The target is a lysozyme inhibitor LprI family protein from Pseudomonadota.

Target sequence: RATQPVDRAICTTPDLRRLDQSIATAYRRLLADLDRNGAAALRDDQRVFINARNRTAADRTGAELITELRGWLQQRAKT

Starting minibinder: SRRARRRARIARRLLRILEARLEEIRAKYGRNSPKARALERKLKELRKLPLSSPELVAEAIRAYTRFNYGPD

This is the structural model for those sequences.
Amino acid sequence: RATQPVDRAICTTPDLRRLDQSIATAYRRLLADLDRNGAAALRDDQRVFINARNRTAADRTGAELITELRGWLQQRAKT
Amino acid sequence: SRRARRRARIARRLLRILEARLEEIRAKYGRNSPKARALERKLKELRKLPLSSPELVAEAIRAYTRFNYGPD
Repeated sequence: RATQPVDRAICTTPDLRRLDQSIATAYRRLLADLDRNGAAALRDDQRVFINARNRTAADRTGAELITELRGWLQQRAKT
Repeated sequence: SRRARRRARIARRLLRILEARLEEIRAKYGRNSPKARALERKLKELRKLPLSSPELVAEAIRAYTRFNYGPD
């Protein structure tokens, strides 16, 4: 889909990359704490999060894109 | 157990997030709006479940997905 600009922006922006890694680590830890039903719910939530993040960023570039991504990743890391 | 305590902590946090989300929806769409009433009903259902139950955390995650992103 239109994920390459988002993936590139996260990968090349050090604080966004660190947030994204923190989210991935937290996601794996949460999966380990949940039974099969809870894990399925979390996997679905992660998928919806990624799609929503990418959809809202699709019309943005440059600093606007970084600001939007930072907001999404910061909010996600708090969950 | 440790795992059950972690589930309870997760569920408690999600319930707080959902309660805050309900107030946001009420402010934006009105207290009696369909979205506010749907989340209110879901929260009433979730509160009936034990905090450490696997069912509560699973359903709280599903409610978070439904009401946080607005896909429904």

All structures and outcomes here are computed, and none has been tested by experiment.

## Mutant 1: P54L and R62N

In the binder's third helix, Pro54 grazes the target's Asp35, while Arg62 hydrogen-bonds to Asn37 and rests on Ala41. What do P54L and R62N do?

Predicted affinity decreases sharply, and the starting design remains the parent sequence. No reliable pose emerges. Asparagine may be too short to replace arginine, but either mutation could be responsible.

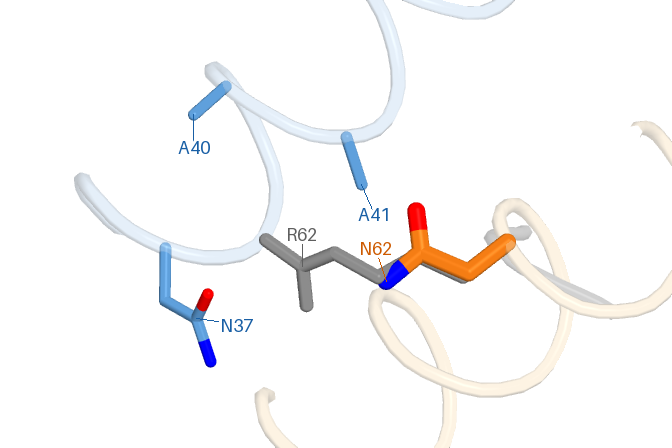
R62N laid onto the parent's pose near target Asn37 and Ala41, with the old side chain gray, the new one orange and target residues blue. Only one of the repeated predictions is pictured each time, with dashes for its possible hydrogen bonds; a bond that most other predictions lack is treated as absent in the text.

## Mutant 2: R2A and N68F

Neither Arg2 in the binder's first helix nor Asn68 in its third touches the target steadily. Do R2A and N68F matter?

The pair is predicted to be deleterious and is dropped. Phe68 only brushes the target's Gln75, while the binder's Tyr69 loses its hydrogen bond to Asp45, perhaps a poor trade.

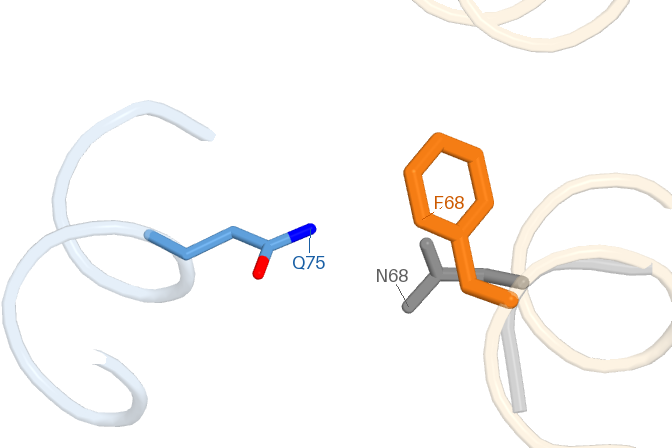
N68F beside target Gln75.

## Mutant 3: R13H and Y64D

The binder's Arg13 hydrogen-bonds to the backbone of target Lys78, and Tyr64 lies against Asp45 and Thr79. How do R13H and Y64D fare?

This mutant is predicted to bind far more weakly and is discarded. His13 makes no steady contact, and Asp64 puts a negative charge beside the target's Asp45. Repulsion probably contributes, and the binder's Thr65 and Tyr69 also lose interactions with that aspartate.

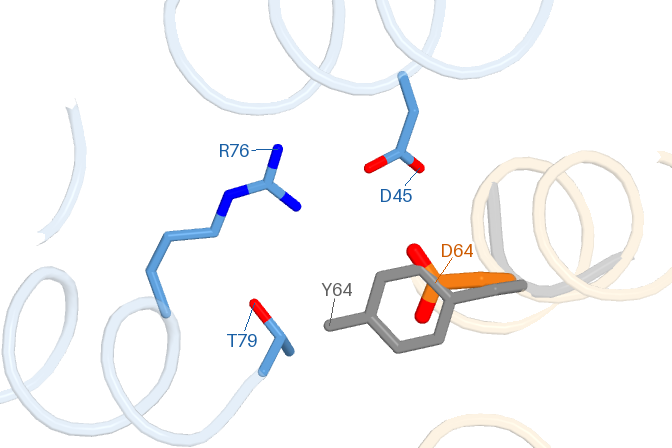
Y64D with target Asp45, Arg76 and Thr79.

## Mutant 4: S52D and N68F

Ser52, in a binder loop, lacks steady target contact, as does Asn68. What happens with S52D and N68F?

They are expected to hurt, so the parent sequence stays. Asp52 stays clear of the target, Phe68 skims Gln75, and Tyr69 again loses its bond to Asp45. The repetition suggests that N68F is the cause in this background.

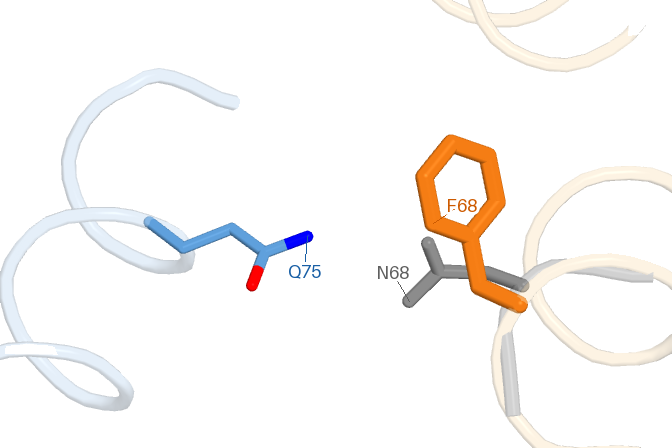
N68F next to target Gln75.

## Mutant 5: R3E and Y64R

The binder's Arg3 leans on target Asp33, and Tyr64 on Asp45 and Thr79. What follows from R3E and Y64R?

Predicted affinity increases greatly, and this becomes the parent sequence. Arg64 forms a salt bridge with Asp45 and a hydrogen bond to Thr79, despite the target's like-charged Arg76 nearby. Glu3 has no steady contact. The binder's Ile17 and Ile61 gain packing on Thr79 and Asp45, respectively, while Val57 leaves Leu34 and Tyr69 loses its Asp45 bond. Charge pairing at position 64 is the likeliest explanation, though it is not isolated from R3E.

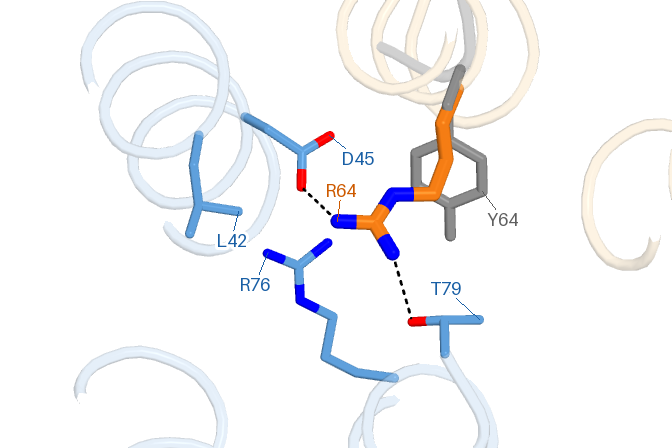
Y64R among target Leu42, Asp45, Arg76 and Thr79.

## Mutant 6: A58I and Y69F

The binder's Ala58 touches target Asn37, while Tyr69 nestles against Val48, Phe49 and Trp72 and hydrogen-bonds to Arg76. Is there room for A58I and Y69F?

The combination is predicted to be highly damaging and is rejected. The binder shifts, bringing Ile58 against the target's Gly38 and leaving Phe69 without steady contact. Added bulk at 58 may displace the helix, with no hydroxyl at 69 to help hold it.

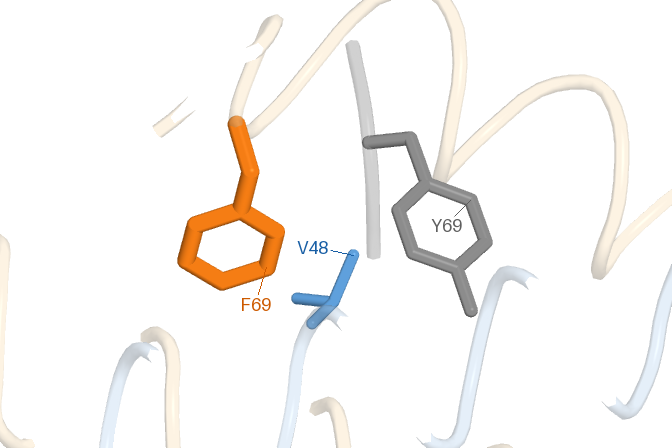
Y69F near target Val48, with the old binder laid onto the new pose.

## Mutant 7: I17V and Y69R

The binder's Ile17 meets target Thr79, and Tyr69 covers the hydrophobic patch of Val48, Phe49 and Trp72. Can I17V and Y69R stand in?

Weaker binding is predicted, and the parent sequence is kept. Val17 still reaches Thr79, but Arg69 hardly touches even Trp72. A flexible, charged chain probably suits this patch less than an aromatic ring does.

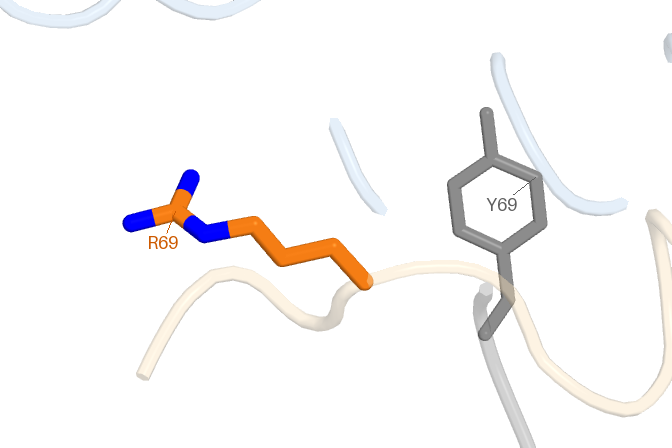
Y69R, with the old binder laid onto the new pose and no target residue near enough to draw.

## Mutant 8: I10M and I17L

In the binder's first helix, Ile10 contacts target Leu30 and Ile17 contacts Thr79. What about I10M and I17L?

The pair is predicted to be neutral and is not adopted. Both new side chains keep the same partners, suggesting that these sites accept several hydrophobic shapes.

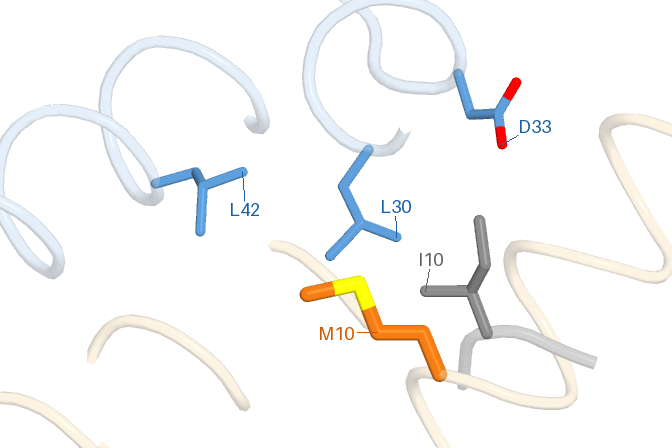
I10M with target Leu30, Asp33 and Leu42.

## Mutant 9: R62I and R64I

The binder's Arg62 bonds to target Asn37, and Arg64 to Asp45 and Thr79. How does the interface respond to R62I and R64I?

Predicted affinity decreases steeply, leaving the parent sequence in place. The model finds no dependable pose. Isoleucine can supply neither side-chain hydrogen bonds nor a salt bridge, a plausible cause, although the two losses cannot be separated.

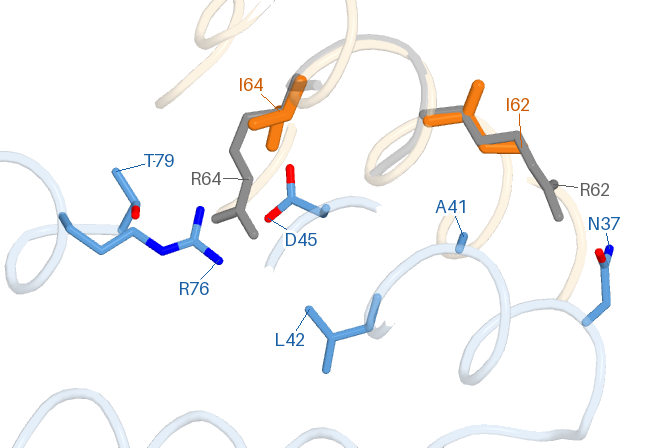
R62I and R64I laid onto the parent's pose near target Asn37, Asp45 and Thr79.

## Mutant 10: A58V and N68F

The binder's Ala58 sits against target Asn37, and Asn68 has no steady partner. What comes of A58V with N68F?

This pair is predicted to be beneficial and becomes the parent sequence. Val58 stays on Asn37, and Phe68 now settles against Gln75 and Thr79. The binder's Arg13 bonds to the Thr79 backbone and Thr65 gains a backbone hydrogen bond with Asp45, while Arg62 gives up its Asn37 bonds and its packing on Ala41.

Phe68 may fare differently here because it is better seated, and because the Tyr69 bond to Asp45 was already gone. Val58 could equally contribute.

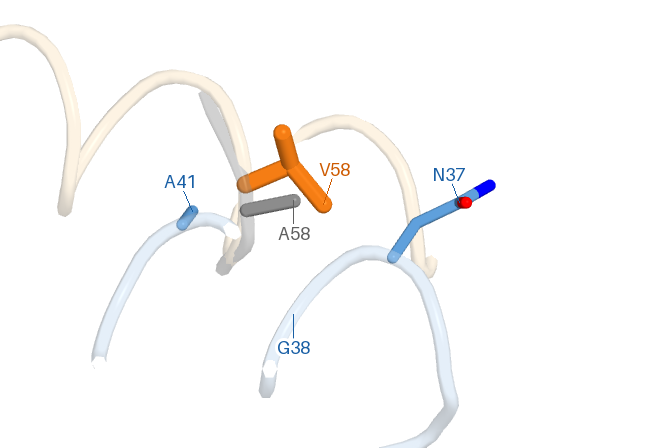
A58V beside target Asn37, Gly38 and Ala41.

## Mutant 11: I17Q and F68V

The binder's Ile17 and Phe68 both touch target Thr79, and Phe68 also meets Gln75. What is the effect of I17Q and F68V?

They are expected to hurt and are not retained. Gln17 only grazes Thr79, Val68 loses steady contact, and Arg13 loses its backbone bond. Thinner hydrophobic cover around Thr79 is a likely reason.

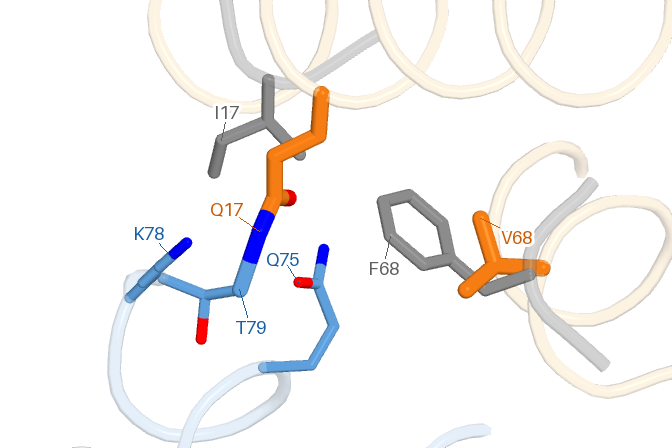
I17Q and F68V with target Gln75, Lys78 and Thr79.

## Mutant 12: R13H and F68E

The binder's Arg13 bonds to the backbone of target Thr79, while Phe68 lies over Gln75 and Thr79. How do R13H and F68E compare?

The mutant is predicted to bind more weakly, so the parent sequence stands. His13 touches Thr79 without the hydrogen bond, Glu68 scarcely reaches Gln75, and Thr65 loosens its hold on Asp45. Arginine's reach and the ring's broad surface may both be missed.

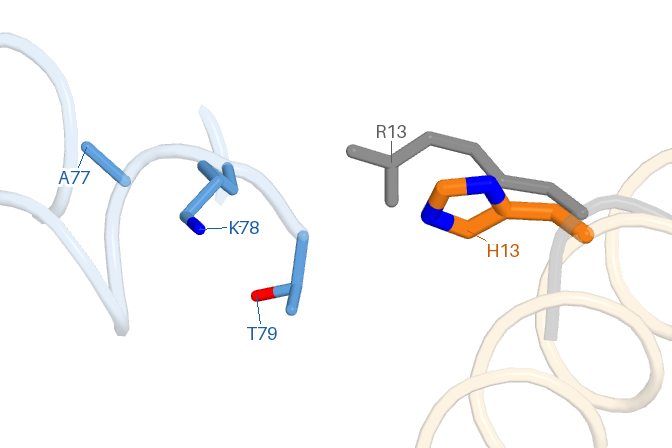
R13H near target Ala77, Lys78 and Thr79.

## Mutant 13: I17L and I61V

The binder's Ile17 rests on target Thr79, and Ile61 fits against Ala41, Leu42 and Asp45. Do I17L and I61V make a difference?

Predicted affinity decreases, and both are set aside. Leu17 keeps its contact, but the shorter Val61 misses Leu42, and Phe68 slips off Thr79. Since I17L appeared tolerated earlier, I61V is the stronger suspect.

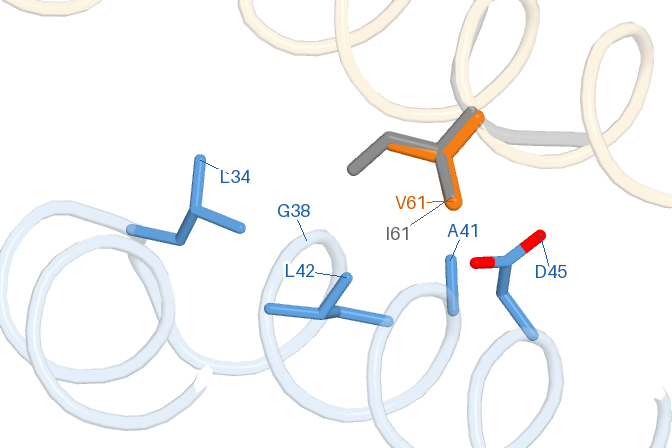
I61V among target Ala41, Leu42 and Asp45.

## Mutant 14: V58L and T65N

The binder's Val58 contacts target Asn37, while Thr65 hydrogen-bonds to Asp45 and touches Val48. What do V58L and T65N bring?

They are predicted to be strongly deleterious and go no further. Leu58 only skims Asn37, Gly38 and Ala41, and Asn65 keeps the packing but not the hydrogen bonds. Threonine's hydroxyl seems well placed for Asp45, and leucine may be too large at 58.

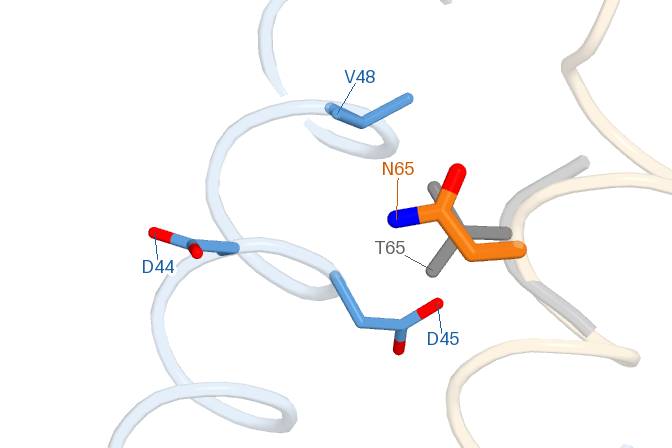
T65N beside target Asp44, Asp45 and Val48.

## Mutant 15: R64P and Y69I

The binder's Arg64 pairs with target Asp45, and Tyr69 lies on the hydrophobic patch. Where do R64P and Y69I lead?

Much weaker binding is predicted, and the parent sequence is unchanged. No trustworthy pose is found. Proline removes the charge and tends to disrupt helices, while isoleucine lacks the ring, so either could be at fault.

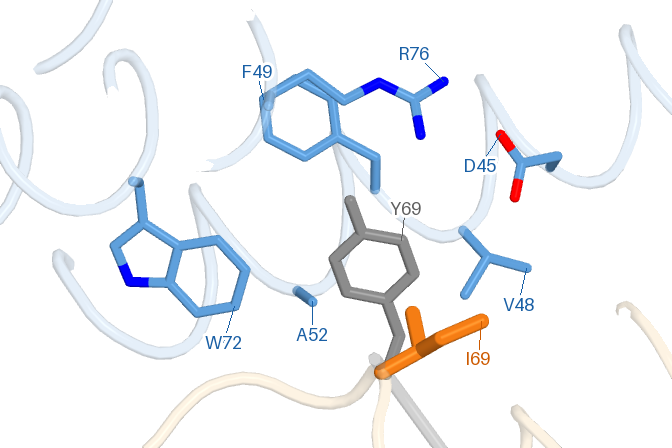
Y69I laid onto the parent's pose near target Val48, Phe49, Trp72 and Arg76.

## Mutant 16: I61Q and Y69F

The binder's Ile61 contacts target Ala41, Leu42 and Asp45, and Tyr69 joins the hydrophobic patch to Arg76. How do I61Q and Y69F behave?

They are predicted to be tolerated, with no clear gain, and are not carried forward. The pose shifts, with Gln61 on Leu42 and Phe69 against Phe49, Trp72, Gln75 and Arg76, while the binder's first helix loses packing. A ring without the hydroxyl can apparently suffice, which casts more suspicion on A58I in mutant 6, although the backgrounds differ.

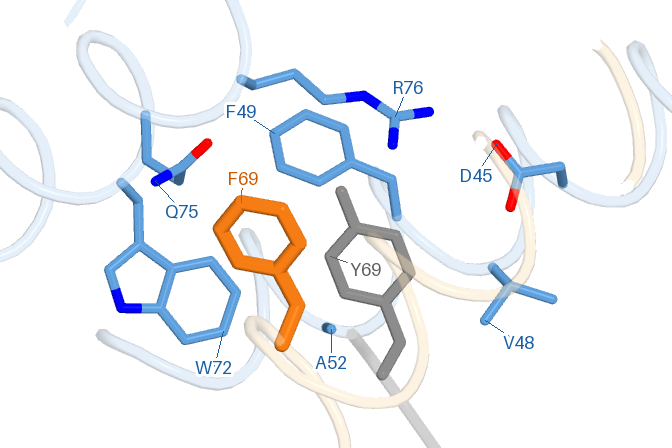
Y69F with target Phe49, Trp72, Gln75 and Arg76.

## Mutant 17: R62L and T65K

The binder's Arg62 now just brushes target Ala41, while Thr65 bonds to Asp45 and touches Val48. What results from R62L and T65K?

Predicted affinity decreases drastically, and the mutant is discarded. No convincing pose remains. Lysine could in principle pair with aspartate, but may be too long for threonine's place. R62L cannot be excluded as a cause.

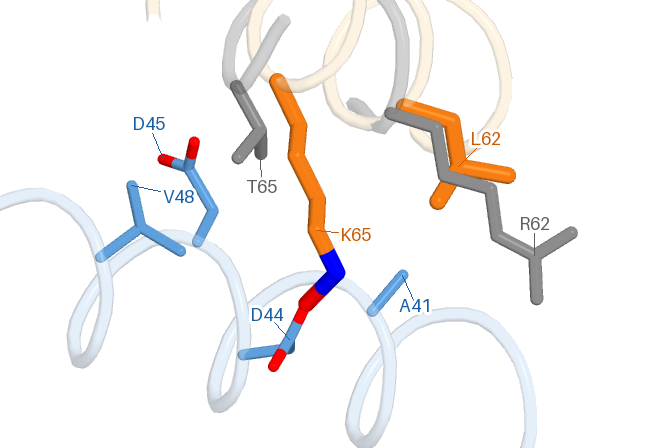
T65K and R62L near target Ala41, Asp45 and Val48.

## The resulting binder

The best design is mutant 10, which carries R3E, A58V, Y64R and N68F. It is predicted to bind far more tightly than the starting design, with a confidently modelled interface.

Final sequence: SREARRRARIARRLLRILEARLEEIRAKYGRNSPKARALERKLKELRKLPLSSPELVVEAIRARTRFFYGPD

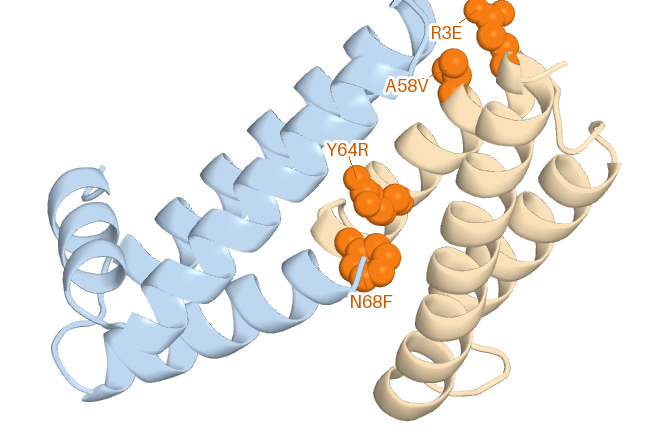
The final complex, with the target pale blue, the binder pale orange and the mutated side chains as orange spheres.

The predictions favor a third helix that addresses the target's Asp45 with arginine at binder position 64 and threonine at 65. They also favor an aromatic ring at 69 for the patch around Phe49 and Trp72, isoleucine at 61 to reach Leu42, and compact valine at 58 against Asn37. Phenylalanine at 68 appears useful when it can settle on Gln75 and Thr79.

In the binder's first helix, Arg6 forms a salt bridge with target Asp33, Arg13 bonds to the Thr79 backbone, and positions 10 and 17 accept varied hydrophobic side chains.

Because mutations came in pairs, these assignments are inferences. The predictions argue against an acid or proline at 64, longer side chains at 65, non-aromatic residues at 69 and anything larger than valine at 58. Arg62 is also worth keeping: it makes little final contact, yet every mutant replacing it lacks a reliable pose.